Scientist: How does a small protein grip a site that mixes greasy side chains with exposed backbone, next to a positively charged loop? That is the problem posed by primosomal replication protein N from unclassified Nitrosomonadales.

The target sequence is: MNNFSLEGEIVHLDSLRFTPAGLPVLGMRIKHQSKQSEAALSKTVNLEIEAVVIGKLTETGFKLGDKCLFHGFLEKRSLKSNQIIFHITQINK

The starting minibinder, of 87 residues, is: LEFAENNAKNVSKFLGKKVEIKEAKLIEHKGRTYIAALFEIDDDGKIKGYSVLWDLDDGKYASTPIMPFEEAKKELEKEVEEALKNN

Structure prediction before any mutation:
């Protein structure tokens, strides 16, 4: 199972591009902050993650500063990359 | 190439604008195969474009956003040159 959800803010939007098959692709960066409990210790979590939306979901009308609950899965950018890309498949406001 | 026709058709449908294939060629270099394609968009009289370089052996691709047509053409030429140099 590879299900990932993250609540965050869009802090960067790429220009629209197309796959070789002609599907629209929209890249973005999502900023997240939360308080978490780990081993009975409180911590503040800060992260930014690279994300993509492909196909019809690109028509959502994303804007910088949008705060959403994003759902999808995680994949490496490539087999040799340590960078993780968040593939968004569903969005809740 | 059928891929370029499919791309132009799908993008045209998505944008609601006419998309024309201006270049589409298959490039074979040292056992690797690429498709390089350049597209023109008629954006209400403004001539824009985008390009795609697709590595058929590993499935990776590089594309431009929509930009002035001559810029998309130059970016494709640059991407092809870099791909062949690194192969």

Colleague: The binder's first helix and its sheet meet the target around F18, T19 and P20. All structures and binding changes here are computed, with no measurement to confirm them. Each variant is compared with the template, the best design so far.

Scientist: Binder L56 has no steady target contact, while S63 hydrogen-bonds to target R17 and the F18 backbone. With L56→K and S63→D, does the binder hold on any differently?

Colleague: Yes, its predicted hold is far weaker, and no reliable bound arrangement emerges. Aspartate may sit badly against the target backbone, but the two edits cannot be separated.

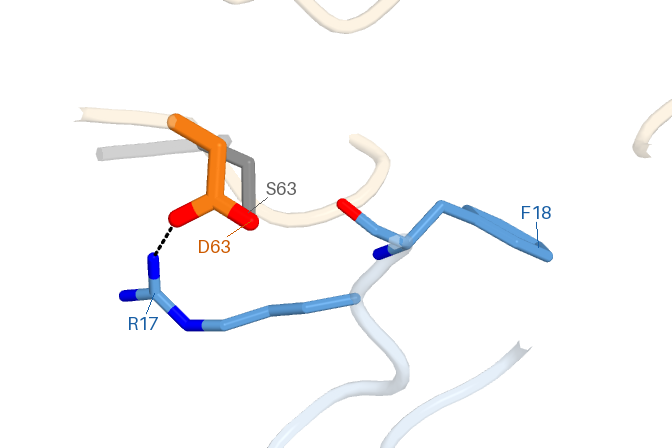
S63→D near target R17 and F18, with the old side chain gray, the new one orange and target residues blue. In every panel, a dashed line is a polar contact in that particular model; some don't hold up in repeat predictions, and the text doesn't count them.

Scientist: Y50, in the binder's third strand, rests against target F18. If Y50→F were the only difference, would binding remain the same?

Colleague: No, predicted binding decreases. The ring still meets F18, and binder N7 gains contact with target A21. The hydroxyl seems useful, though the contacts don't show why.

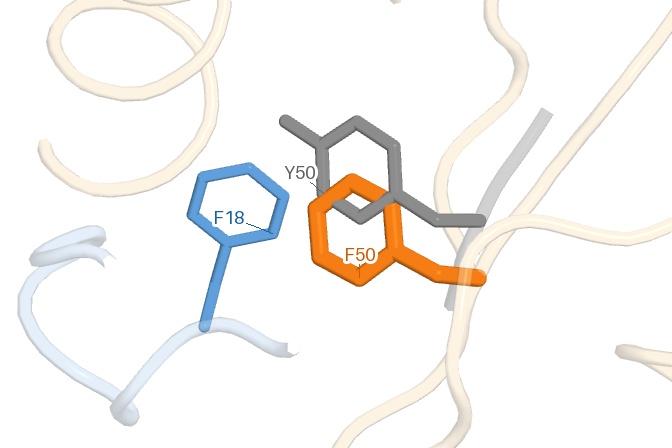
Y50→F beside target F18.

Scientist: N7, in the binder's first helix, hydrogen-bonds to the backbone of target T19 and P20 and touches P20 and G22. Should I expect N7→T to leave binding intact?

Colleague: Expect a change for the worse. Threonine keeps the P20 bond and touches A21, while binder P65 loses target R17. Its branched side chain may fit this helical position poorly.

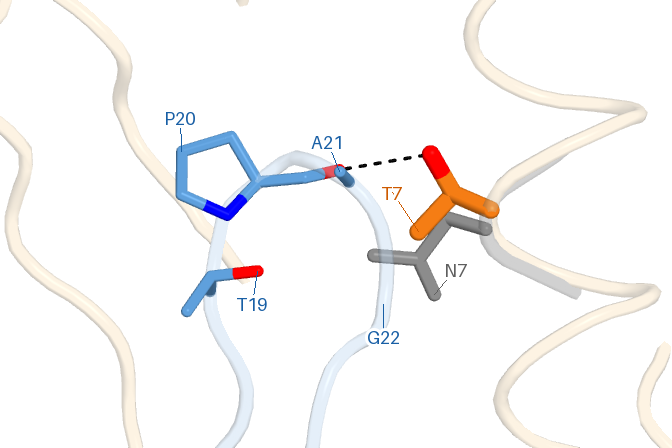
N7→T with target T19, P20, A21 and G22.

Scientist: Back at the binder tyrosine against target F18, does the Y50→L variant lose affinity?

Colleague: Yes, predicted affinity falls sharply, and the binder cannot be placed with confidence. Leucine probably cannot supply the reach and flat face of tyrosine.

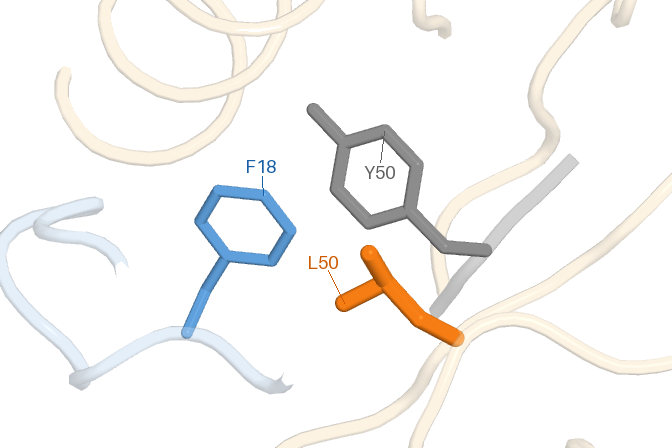
Y50→L beside target F18.

Scientist: Binder L15 meets target F18 from the helix. Would L15→I count as affinity-maturing?

Colleague: No, computed affinity stays about flat. Isoleucine only grazes F18, suggesting that close packing from this position is dispensable. The template keeps leucine.

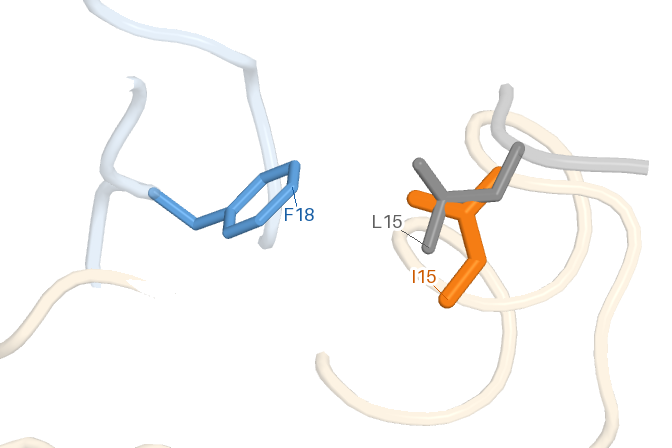
L15→I next to target F18.

Scientist: P65, in a binder loop, lies against target S15 and R17. With P65→E, is the hold any different?

Colleague: Not really; the prediction is much as before. Glutamate touches and hydrogen-bonds to S15, perhaps offsetting the lost R17 contact. Proline stays.

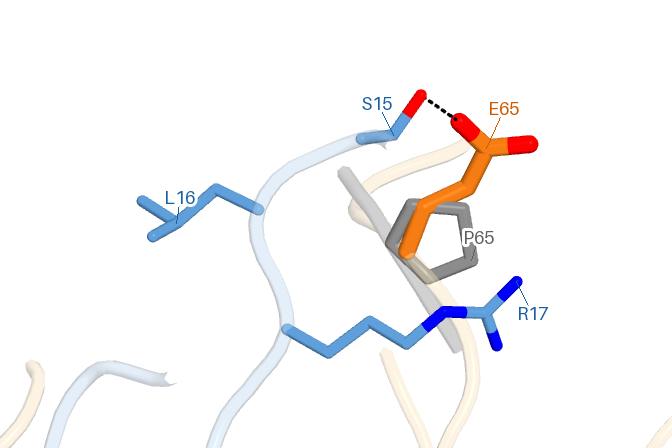
P65→E with target S15, L16 and R17.

Scientist: G59, in the binder's fourth strand, makes no lasting target contact. With G59→E alone, would binding remain the same?

Colleague: No, it is predicted to increase, and this variant becomes the template. The glutamate lies against target L79, and binder D58 gains hydrogen bonds to target S78 and the L79 backbone. Engaging that loop plausibly outweighs bringing binder R32 near the like charge of target K80.

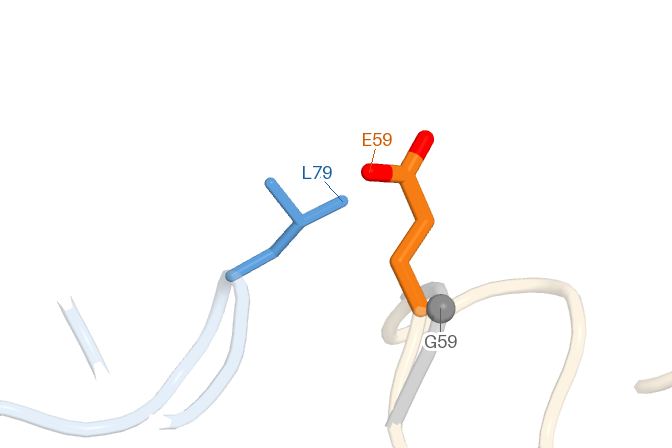
G59→E near target L79, with the old binder laid onto the new pose.

Scientist: W54, in the binder's third strand, presses on target P20. Should W54→F leave binding intact, or change it?

Colleague: Modelled binding changes for the worse. Phenylalanine still meets P20, but binder N7 loses target G22, binder D58 loses its bond to target S78, and binder R32 parts from target K80. The binder may settle a little differently.

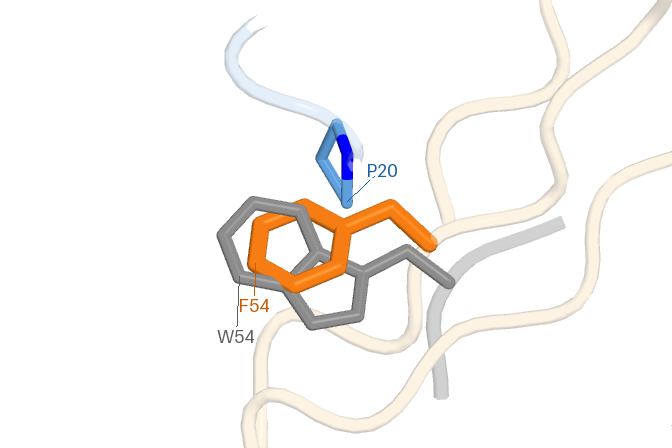
W54→F beside target P20.

Scientist: The template's F3, in the first helix, also touches target P20. Does F3→R lose affinity?

Colleague: Yes, a large loss is predicted, with no dependable binding geometry. A flexible, charged side chain is probably a poor partner for proline's nonpolar ring.

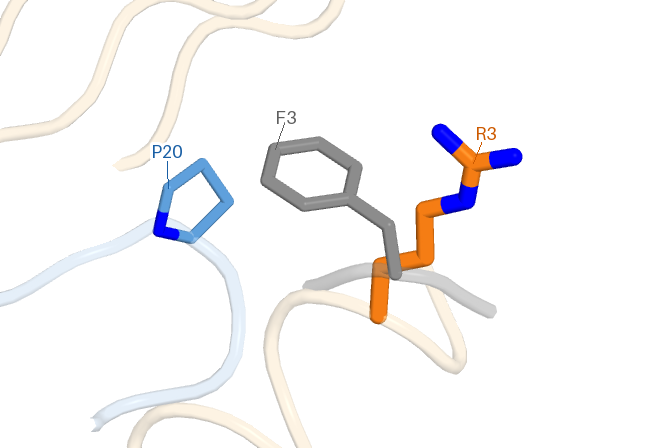
F3→R near target P20.

Scientist: T64, in the binder's fourth strand, just brushes target R17. Would T64→S mature affinity?

Colleague: No, predicted affinity is about level. Serine brushes R17 too, so the methyl group apparently adds little. Threonine stays.

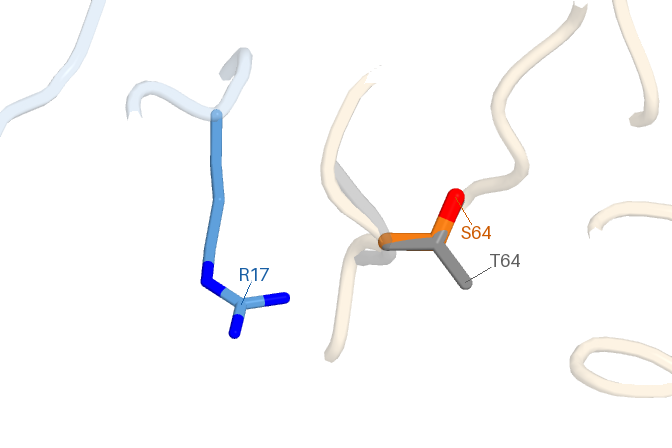
T64→S beside target R17.

Scientist: If we swap in W54→V, replacing the binder tryptophan on target P20, does the hold differ?

Colleague: Not really, by the prediction, and tryptophan stays. Valine keeps the P20 contact without losses elsewhere. Since the larger phenylalanine does worse, size alone cannot explain this position.

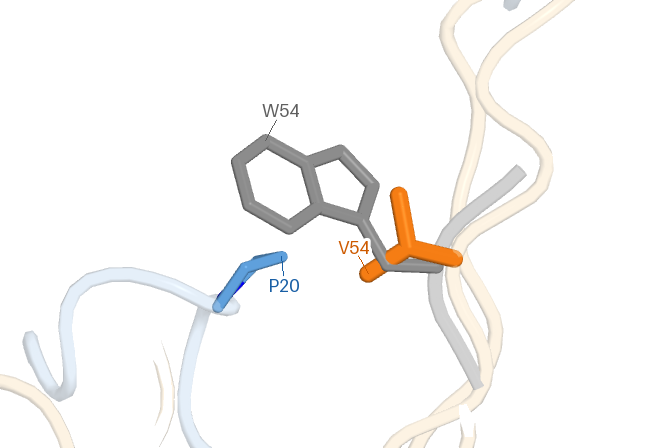
W54→V beside target P20.

Scientist: V11, in the binder's first helix, nestles against target F18 and G22. If V11→I were the only edit, would binding stay the same?

Colleague: No, computed binding drops steeply. Isoleucine keeps F18 but loses G22. Binder Y50 gains a bond to the target F18 backbone, yet binder N7 loses its bond to target T19 and its packing against P20 and G22. One extra carbon may wedge the helix away from a tight fit.

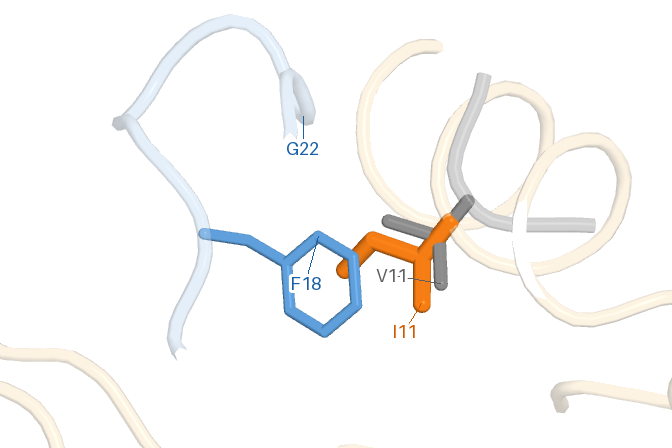
V11→I with target F18 and G22.

Scientist: Binder loop residue D58 hydrogen-bonds to target S78 and the backbone of L79 and K80, and leans on K80. Should I expect D58→Y to change binding?

Colleague: Yes, expect it to weaken. Tyrosine scarcely reaches L79, and binder N7, E59 and K60 lose target G22, L79 and S78, respectively. A bulky ring probably cannot replace a compact hydrogen-bond acceptor here.

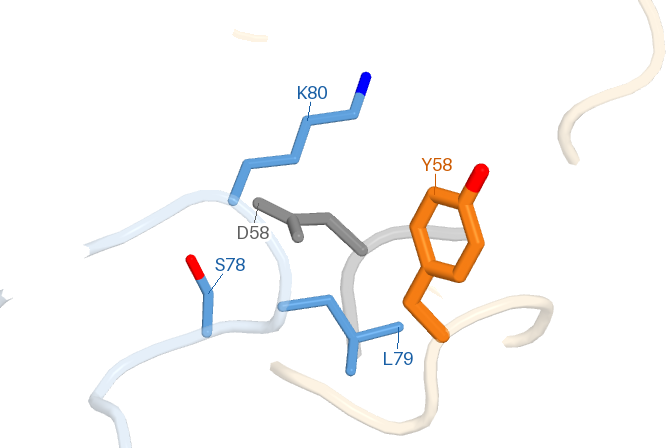
D58→Y with target S78, L79 and K80.

Scientist: Binder E59 rests on target L79. Does the E59→R variant lose affinity?

Colleague: No, predicted affinity is roughly preserved. Arginine also rests on L79, suggesting that side-chain packing, or a backbone stiffer than glycine's, matters more than charge. The template keeps glutamate.

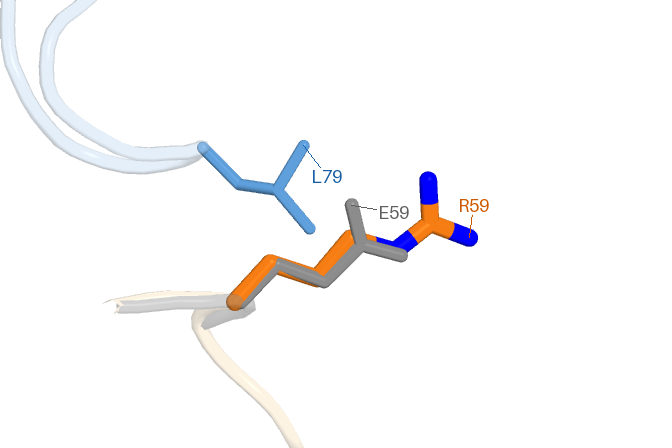
E59→R beside target L79.

Scientist: Would D58→N, at the binder aspartate bonded to the target's S78–K80 loop, be affinity-maturing?

Colleague: No, it erodes modelled affinity. Asparagine makes no stable target contact, and binder N7 and E59 lose target G22 and L79. Since its shape resembles aspartate's, the negative charge likely helps secure this basic loop.

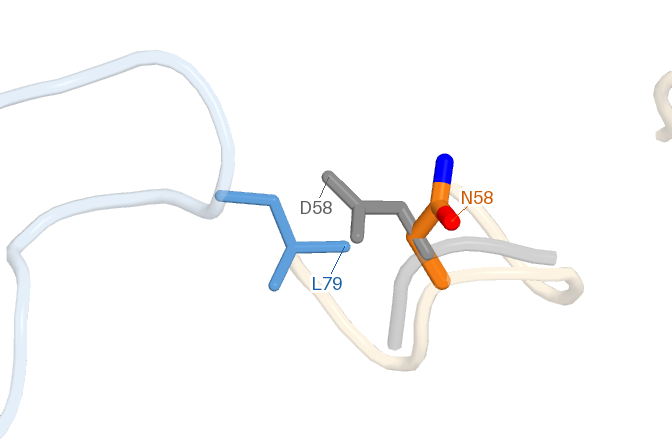
D58→N near target L79, with the old binder laid onto the new pose.

Scientist: In the binder's sheet, V52 touches target P20, and Y61 covers T19 and P20. With V52→A and Y61→K, does it hold on differently?

Colleague: Yes, it is predicted to lose hold. Alanine falls out of contact and lysine only skims P20. Binder K60 gains target P20 and binder S63 adds a backbone bond to target F18, but binder N7 loses packing and D58 its bond to target S78. Thinner nonpolar cover around P20 may be responsible, though neither edit is isolated.

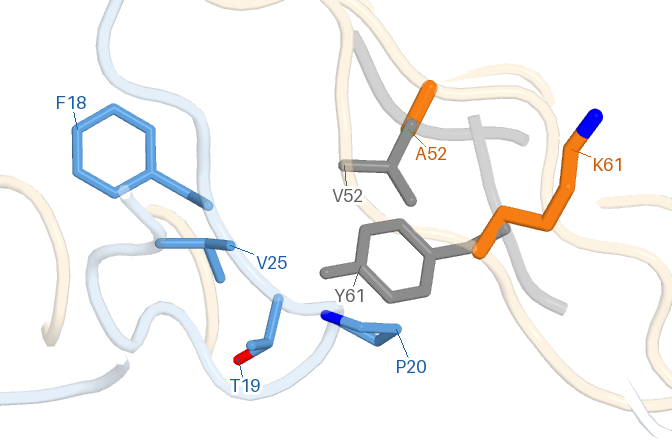
V52→A and Y61→K with target F18, T19, P20 and V25.

Scientist: A24, in the binder's first strand, has no regular target contact, while K60, in the fourth, touches target S78. If A24→V and K60→D were the only differences, would binding remain the same?

Colleague: No, predicted binding increases, and both edits enter the template. Valine still lacks a steady contact and aspartate still touches S78, so contacts don't explain the gain. A negative charge may suit target R77 and K80, or valine may steady the strand, but neither can take the credit alone.

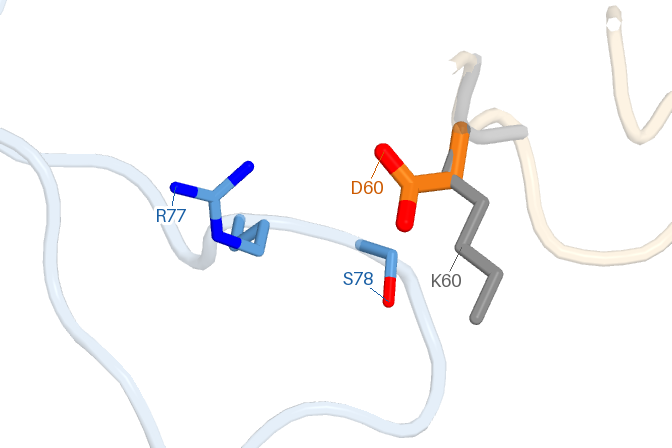
K60→D with target R77 and S78.

Scientist: Binder N7 still bonds to the backbone of target T19 and P20, and touches P20 and G22. Should I expect N7→A to leave binding intact, or change it?

Colleague: Expect a change for the better, making this the template. Alanine gives up those bonds and simply sits against target A21. It favors helices and is small and unbranched, which may explain why it succeeds where threonine does not.

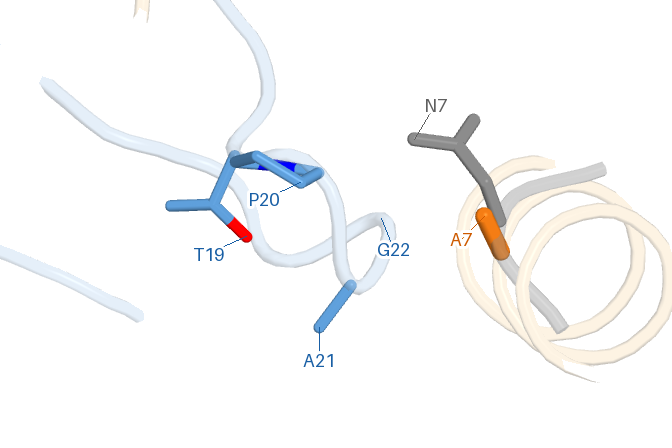
N7→A with target T19, P20, A21 and G22.

Scientist: Which design comes out best overall?

Colleague: The one carrying N7→A, A24→V, G59→E and K60→D. Its predicted binding is far better than the starting design's, and its interface is modelled with confidence.

Its sequence is: LEFAENAAKNVSKFLGKKVEIKEVKLIEHKGRTYIAALFEIDDDGKIKGYSVLWDLDDEDYASTPIMPFEEAKKELEKEVEEALKNN

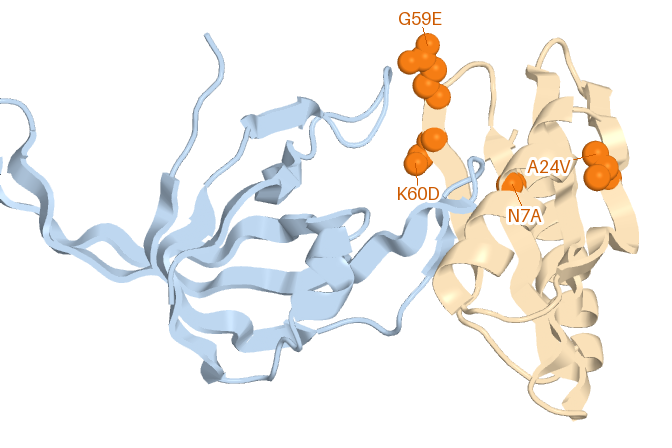
The final complex, with the target pale blue, the binder pale orange and side chains that differ from the start as orange spheres.

Scientist: So what does this target want from a binder?

Colleague: The predictions favor a closely fitted, largely nonpolar surface around target F18 and P20. On the binder, that means tyrosine at 50, valine at 11, phenylalanine at 3 and a small alanine at 7, probably supported by V52 and Y61. Position 54 accepts tryptophan or valine. Facing the target's S78–K80 loop, they favor aspartate at binder 58, a long side chain of either charge at 59, and possibly aspartate at 60. Binder positions 15, 64 and 65 tolerate the substitutions discussed.

They argue most strongly against isoleucine at 11, leucine at 50, arginine at 3, and lysine at 56 paired with aspartate at 63. They also disfavor threonine at 7, phenylalanine at 50 or 54, and losing the carboxylate at 58.